The target is the flagellar export chaperone FliS from Domibacillus.

Target sequence: MNRKQAREMYVQNAIATASPVEMASLLLQESIKCMKKAKVSMEGSNRFEQNLHLKRAQQCIMEIVPFLNEKTKEGQSVSIVYRRINAMLVEANVKSDLVLIDEAERMVSSLYQAWQDSRKPQ

Starting binder: DRERDELASRLEAILAKLEAAEERRREDGDEDDDEENREIEELIEVLVETAPGGLDLFFLDSGSPKTRRRRRRAARLLRR

Predicted starting complex, target first:
Amino acid sequence: MNRKQAREMYVQNAIATASPVEMASLLLQESIKCMKKAKVSMEGSNRFEQNLHLKRAQQCIMEIVPFLNEKTKEGQSVSIVYRRINAMLVEANVKSDLVLIDEAERMVSSLYQAWQDSRKPQ
Amino acid sequence: DRERDELASRLEAILAKLEAAEERRREDGDEDDDEENREIEELIEVLVETAPGGLDLFFLDSGSPKTRRRRRRAARLLRR
Repeated sequence: MNRKQAREMYVQNAIATASPVEMASLLLQESIKCMKKAKVSMEGSNRFEQNLHLKRAQQCIMEIVPFLNEKTKEGQSVSIVYRRINAMLVEANVKSDLVLIDEAERMVSSLYQAWQDSRKPQ
Repeated sequence: DRERDELASRLEAILAKLEAAEERRREDGDEDDDEENREIEELIEVLVETAPGGLDLFFLDSGSPKTRRRRRRAARLLRR
């Protein structure tokens, strides 16, 4: 087993046992990666890859929503934010708007960091 | 606990402002959503402040059958 295969198996095991907040963190991390790839594609005028990467970023963001506790104002608020970010990515794709992707990435990164900090033992 | 009650109250106030802003934009037919965007950014700030010690308020329980099905779906997405 080479190092790439070992890393992939390690990540797959973490995914298989992820709590809701851990899964949300993994999904946010993937969406950030996709947003960065989309910006590179957009700068290179590659509409096919731009659309591919932005659609995946959107899928990852929206996959978090089913894990949220929408019986609380806190969960409802997070759901609203993710749906807004999704709408921003749709618009960024239509308009090829780098600034809008940067804003979405900033919002996602803020929530990602919050979830990471909340997972750590205190 | 007082801090948590204060943060929850701030969330409720922001949500009310956001609903009002959406209604005003809809009634006016205005496509400019700057007011809504400001409320969304404020919402994120409060959520970040609330997250420490409050994860059960944001996320469903790990053990439910629905959560396990949702985890499997998300895992398939991440593996692609």

Every structure and every change in binding described here was computed by a model; none was measured in an experiment.

### Candidate 1: L57Y, F59W, R73P, A74I

This candidate changed two residues of the binder's long loop and two of its third helix in the starting design, the first running best. The set is predicted to be neutral, so the running best stayed as it was. Phe59 had packed among target residues Pro20, Val21, Ala24, Phe67, Leu68 and Trp115; tryptophan kept them all and added Ile64, perhaps because it is also large and aromatic. Tyr57 held Glu74 but lost a backbone link to Gly75. Pro73 gave up a salt bridge with Glu63, while the binder's Arg70 formed one with the same residue. Ile74 traded Met23 for Leu27.

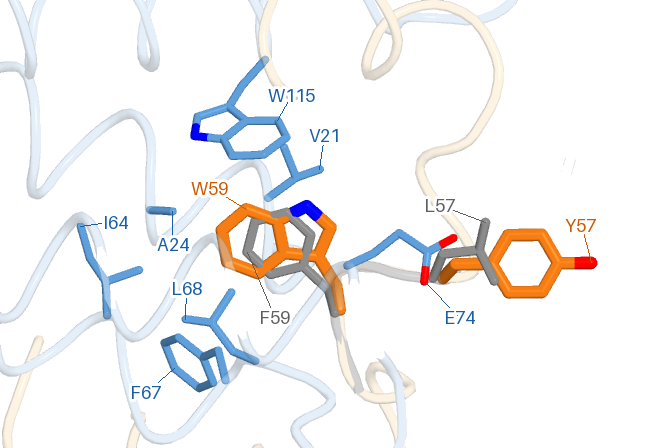
Close-up of F59W and L57Y near target residues Phe67, Trp115 and Glu74, with the old side chains gray, the new ones orange and the target's residues blue. Dashes in these pictures mark polar contacts in a single prediction; a bond that most other predictions lack is treated as absent in the text.

### Candidate 2: L47V, F58R, A74K, R79L

These swaps fell in the second helix (47), the loop (58) and the third helix (74 and 79). The candidate ranks far lower than the running best and was dropped. The model could not place it reliably on the target, so no new contacts can be described. In the running best, Leu47 packed on Ser77 and Val78, Phe58 on Glu74, Val78 and Trp115, Ala74 on Met23, Glu63 and Phe67, and Arg79 on Gln12. F58R may have contributed, since it puts a charge where an aromatic ring had met Val78 and Trp115, but the swaps were not separated.

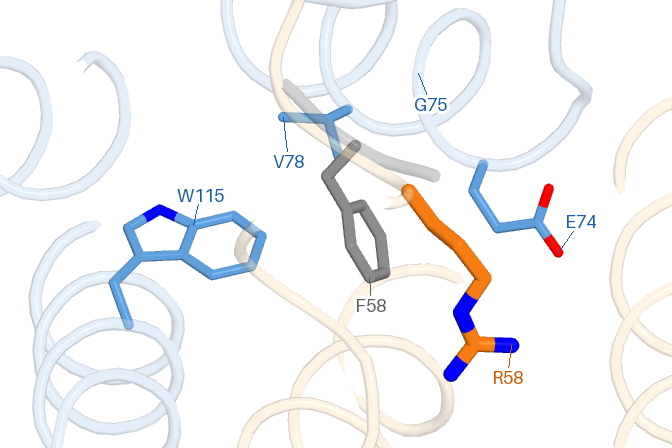
Close-up of F58R laid onto the earlier design's pose, with target residues Glu74, Gly75, Val78 and Trp115.

### Candidate 3: L43V, L47D, D61N, L78I

Two second-helix leucines, a loop aspartate and a third-helix leucine were changed together. The set is predicted to be strongly deleterious, and again no trustworthy placement came out of the model. Before the change, Leu43 packed on Ser77 and Val81, and Leu47 on Ser77 and Val78. Leu78 sat among Ile15, Leu26, Leu27 and Glu30, while Asp61 only grazed Pro20. A plausible factor is L47D, which puts a negative charge where an apolar side chain had packed; the share of each swap is unknown.

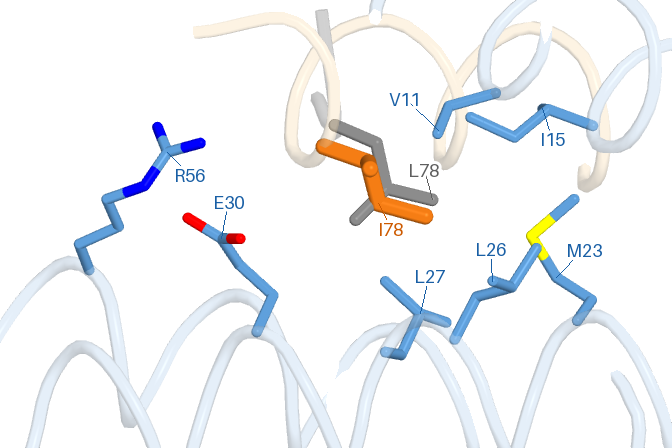
Close-up of L78I, with target residues including Ile15, Leu26, Leu27 and Glu30.

### Candidate 4: E41I, L57K, D61T, R80W

Here the swaps were at second-helix residue 41, loop residues 57 and 61, and residue 80 near the binder's end. The model predicts a loss, and the running best was kept. Ile41 touched Met107 only lightly, where Glu41 had packed on it. Lys57 still packed on Glu74 but lost the backbone link to Gly75, and residue 80 lost its backbone hydrogen bond to Arg56. Elsewhere, the binder's Asp33 lost its salt bridge with Arg84, and Phe59 its packing on Phe67. Losing that pairing of opposite charges may be part of the cost.

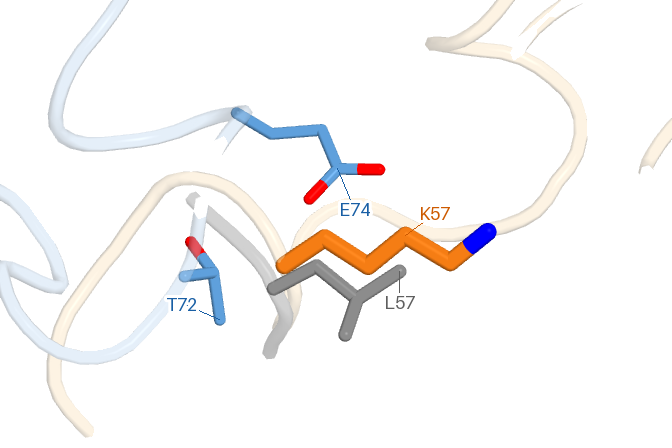
Close-up of L57K beside target residues Thr72 and Glu74.

### Candidate 5: L57Y, S62T, A74V, L78Q

Two loop swaps were joined by two in the third helix. Together they are predicted to weaken binding greatly, and none was kept. Tyr57 again held Glu74 without the Gly75 link, Thr62 packed on Pro20, and Val74 gained Ile15 and Leu27 while losing Glu63. The clearest loss was at 78: leucine had packed on Ile15, Leu26, Leu27 and Glu30, whereas glutamine only brushed Val11, Leu27 and Arg56. A long polar side chain probably suits this mostly apolar pocket poorly.

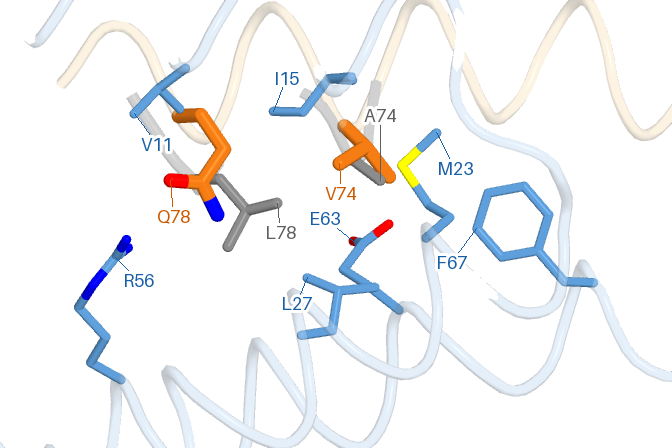
Close-up of L78Q and A74V, with target residues including Ile15, Met23, Leu27 and Phe67.

### Candidate 6: L15F, A51H

One swap was in the first helix and one in the second. The pair ranks far lower than the running best. Phe15 packed on Ile80, which Leu15 had only grazed. Ala51 had packed on Trp115; His51 instead packed on Ala114 and Ser118, with its side chain hydrogen-bonded to the backbone of Ala114. The binder's Arg25 also came close to Arg84, an unfavorable pairing of like charges. With contacts both gained and lost, they do not account for so large a predicted loss.

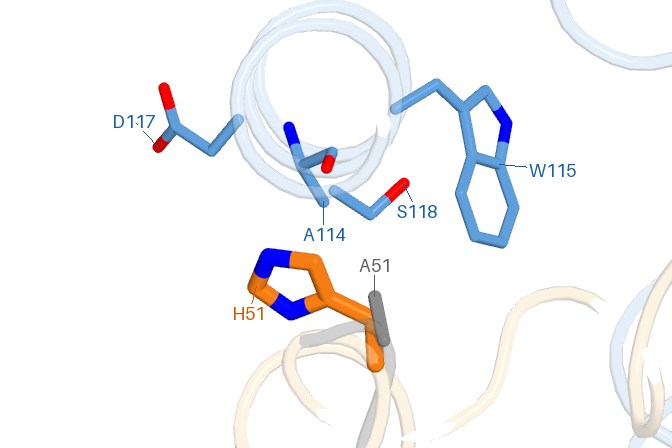
Close-up of A51H, with target residues Ala114, Trp115, Asp117 and Ser118.

### Candidate 7: F58I, L78S

This candidate paired a loop swap with one in the third helix. It is predicted to be neutral, so the running best did not change. Ile58 kept the whole set of contacts made by Phe58: packing on Glu74, Val78 and Trp115, and a backbone pairing with Asn69. Another apolar side chain seems able to fill this place. Ser78 kept only Leu26 of leucine's packing partners, yet the pair showed no net penalty, which the contacts leave unexplained.

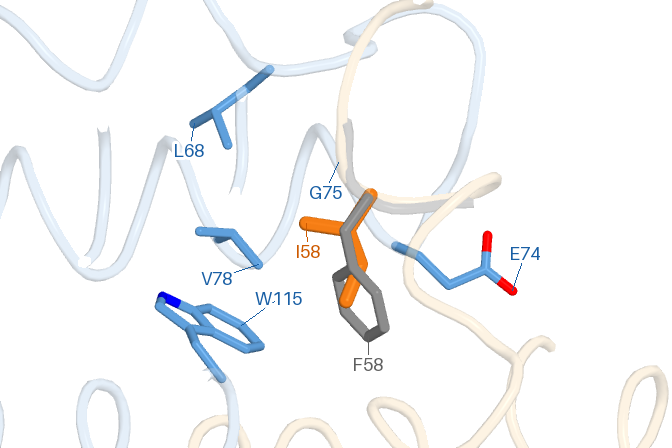
Close-up of F58I, with target residues Leu68, Glu74, Gly75, Val78 and Trp115.

### Candidate 8: V48N, F59V

The swaps were in the second helix and the loop. The model predicts a loss, and neither was carried forward. Val48 had packed on Ser110 and Ala114; Asn48 kept Ala114 and formed a hydrogen bond with Ser110. The larger change was at 59, where valine gave up all six of phenylalanine's partners and packed only on Asn69. Valine is probably too small to fill the space the ring had occupied, though the two swaps were not tested apart.

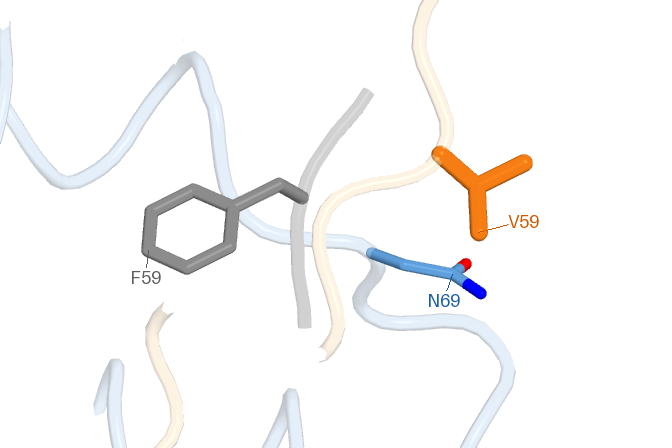
Close-up of F59V beside target residue Asn69, with the old binder laid onto the new pose.

### Candidate 9: L60H, T67A, R70A, R71Q

One loop residue and three in the third helix were changed. The outcome is a predicted tie, and the running best stayed in place. His60 kept Phe67 but lost Leu68 and Asn69, and Ala67 only grazed Phe67. Ala70 gave up arginine's hydrogen bond to the backbone of Pro66 yet still packed on Pro66 and Phe67. Gln71 moved its side-chain hydrogen bond from the backbone of Ala18 to that of Ile15, and kept Met23 and Phe67. Glutamine, also long and polar, may stand in for arginine here.

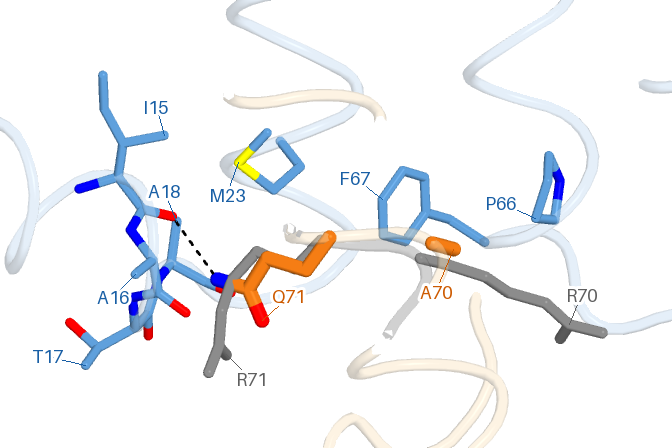
Close-up of R71Q and R70A, with target residues including Ile15, Ala18, Met23, Pro66 and Phe67.

### Candidate 10: L15I, L18P, L43I, R71G

Two first-helix leucines, one second-helix leucine and a third-helix arginine were swapped. The set is predicted to be strongly deleterious. Leu15 and Leu18 had only grazed the target near Ile80, and their replacements did not touch it steadily. Ile43 kept Ser77 and Val81. Gly71 lost everything Arg71 had offered: the hydrogen bond to the backbone of Ala18 and the packing on Ala18, Met23 and Phe67. Glycine has no side chain with which to replace them, a likely part of the loss.

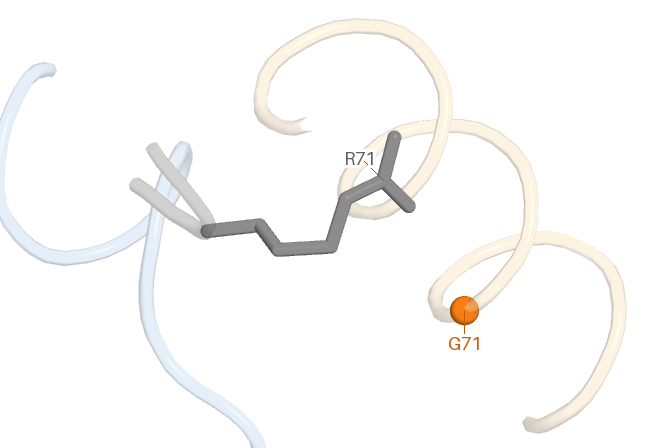
Close-up of R71G with the old binder laid onto the new pose, where no target residue is close enough to be drawn.

### Candidate 11: E41T, R70A

One second-helix swap was paired with one in the third helix. The pair is predicted to be beneficial, and both swaps were carried forward into a new running best. Thr41 touched Met107 more lightly than Glu41 had. Ala70 again lost the hydrogen bond to the backbone of Pro66 but kept its packing on Pro66 and Phe67, so a small apolar side chain appears sufficient there. Nearby, the binder's Asn37, Ile40 and Ile44 gained packing on Met88, Val81 and Leu111 respectively. Which swap mattered more is not known.

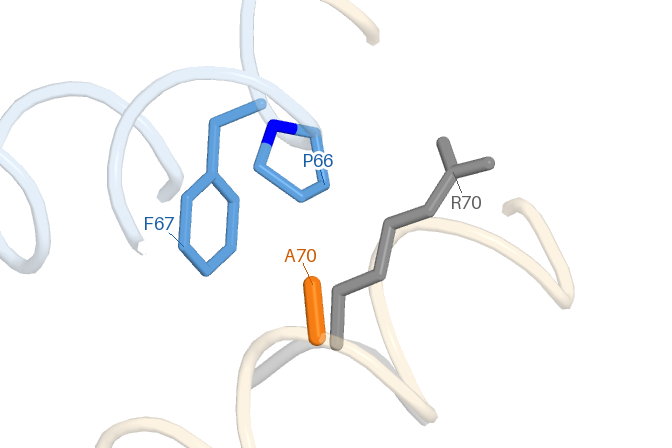
Close-up of R70A beside target residues Pro66 and Phe67.

### Candidate 12: I40T, I44V, F58Y, L78Q

Two second-helix swaps, one in the loop and one in the third helix were added to the new running best. The result is a large predicted loss. Thr40 and Val44 kept the packing of the residues they replaced, on Val81 and Met107 among others. Tyr58 kept Glu74 and Val78 but lost Trp115. Gln78 retained only Ile15 of leucine's four partners. As in candidate 5, a long polar side chain among mostly apolar neighbors is a reasonable suspect, though not an isolated one.

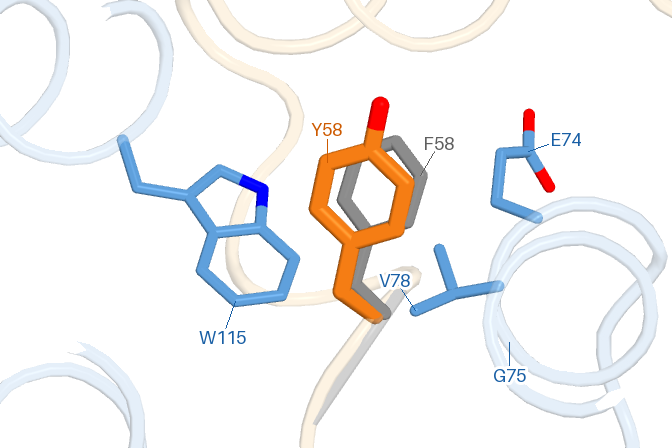
Close-up of F58Y, with target residues Glu74, Gly75, Val78 and Trp115.

### Candidate 13: E12K, L55H, S62M, R73E

These swaps were spread over the first helix, the loop and the third helix. The candidate ranks lower than the running best. Lys12 still packed on Lys73. His55 kept Val21, lost Trp115, and gained Arg119 and a hydrogen bond to Ser118. Met62 packed on Ser19, Pro20 and Phe67, where serine had only grazed the first two. Glu73 replaced a salt bridge to Glu63 with a like charge, which would be expected to repel and may explain some of the loss.

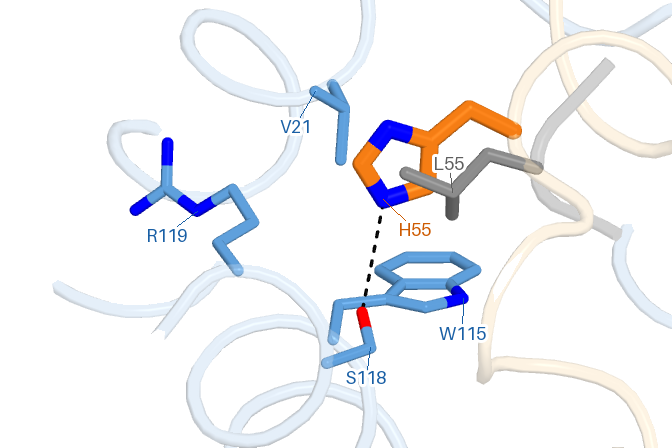
Close-up of L55H, with target residues Val21, Trp115, Ser118 and Arg119.

### Candidate 14: E36M, L47R, L57M, F58I

Two second-helix residues and two neighboring loop residues were changed. The set is predicted to weaken binding greatly. Met36 packed on Arg84 but could not keep glutamate's salt bridge with it. Met57 held leucine's contacts and added Thr72, and Ile58 kept all of phenylalanine's. Arg47, by contrast, had no steady contact where Leu47 had packed on Ser77 and Val78. A charged side chain seems a poor replacement there, and the contacts point to 47 more than to 57 or 58.

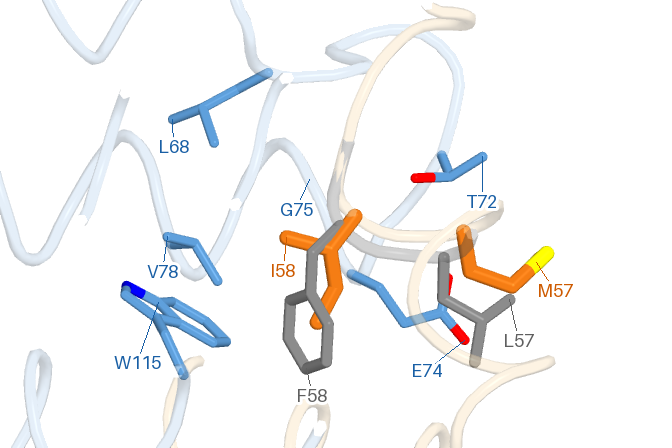
Close-up of F58I and L57M, with target residues including Thr72, Glu74, Val78 and Trp115.

### Candidate 15: E12W, F59L, T67R, A70W

The first helix, the loop and the third helix were all altered. This is another large predicted loss, and the running best was retained. Trp12 packed on Lys73 as Glu12 had. Arg67 and Trp70 gained contacts, including Pro20 for both. Leu59, however, kept only Phe67 and Trp115, losing Pro20, Val21, Ala24 and Leu68. Leucine lacks the aromatic ring and probably fills the pocket less well, but the bulky Trp70 could also have contributed.

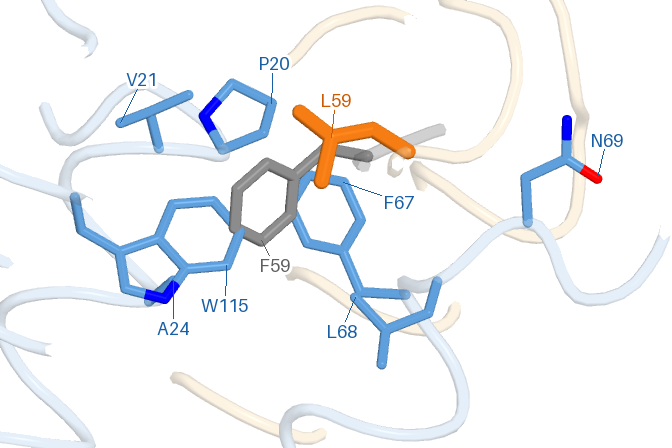
Close-up of F59L, with target residues including Pro20, Val21, Ala24, Phe67, Leu68 and Trp115.

### Candidate 16: L47I, F58I, S62A, L77D

One second-helix residue, two loop residues and one third-helix residue were swapped. The set is predicted to strengthen binding, and all four were carried forward. Ile47 kept Ser77 and Val78 and added Trp115; Ile58 again kept all of phenylalanine's contacts; and Ala62 packed on Pro20. Asp77 kept its backbone hydrogen bond to Arg56 and gained one to Gln59, but sat near the like-charged Glu63. The extra apolar packing may have helped, although no single swap can be credited.

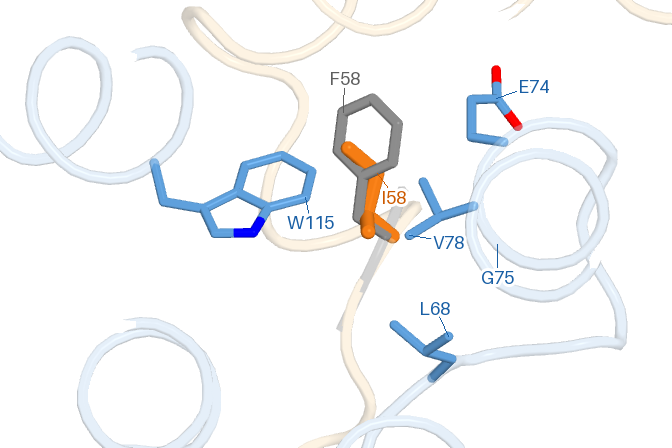
Close-up of F58I, with target residues Leu68, Glu74, Gly75, Val78 and Trp115.

### The final design

The last candidate is the best of the series and is predicted to bind far better than the starting design. It carries E41T, L47I, F58I, S62A, R70A and L77D.

Final binder: DRERDELASRLEAILAKLEAAEERRREDGDEDDDEENREITELIEVIVETAPGGLDLIFLDAGSPKTRRARRRAARDLRR

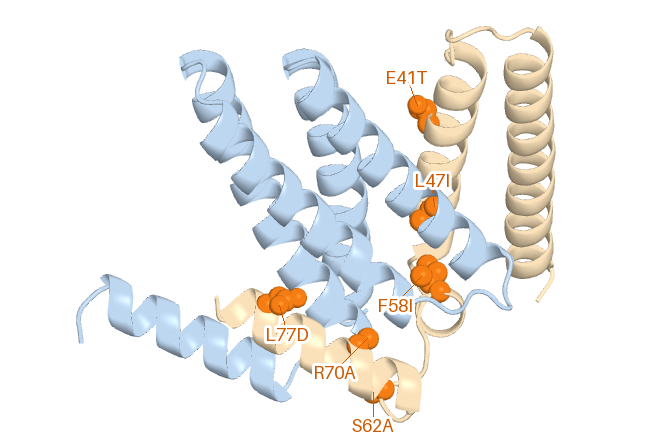
The whole final complex, with the target pale blue, the binder pale orange and the side chains that differ from the start shown as orange spheres.

### What this target wants from a binder

The predictions favor an aromatic side chain at binder position 59, in the pocket formed by Pro20, Val21, Ala24, Phe67, Leu68 and Trp115. Phenylalanine was kept and tryptophan was tolerated, while valine and leucine appeared only in losing sets. Position 58 favors an apolar residue against Val78 and Trp115: isoleucine always kept phenylalanine's contacts, though its sets fared differently.

At 47, isoleucine or leucine is favored beside Ser77 and Val78; aspartate and arginine came with large predicted losses, as did valine in a mixed set. Leucine is the safest choice at 78, near Ile15, Leu26 and Leu27. Glutamine there was twice part of a large loss, although serine was once neutral.

Alanine is enough at 70, against Pro66 and Phe67. Position 71 favors a long polar side chain, arginine or glutamine, that can reach the backbone around Ile15 to Ala18; glycine is best avoided. Near Glu63, a negative charge at 73 looks unwise, yet Asp77 was part of the best set, so that caution does not extend to every neighbor. Because nearly every swap was tested in company, these are leanings rather than rules.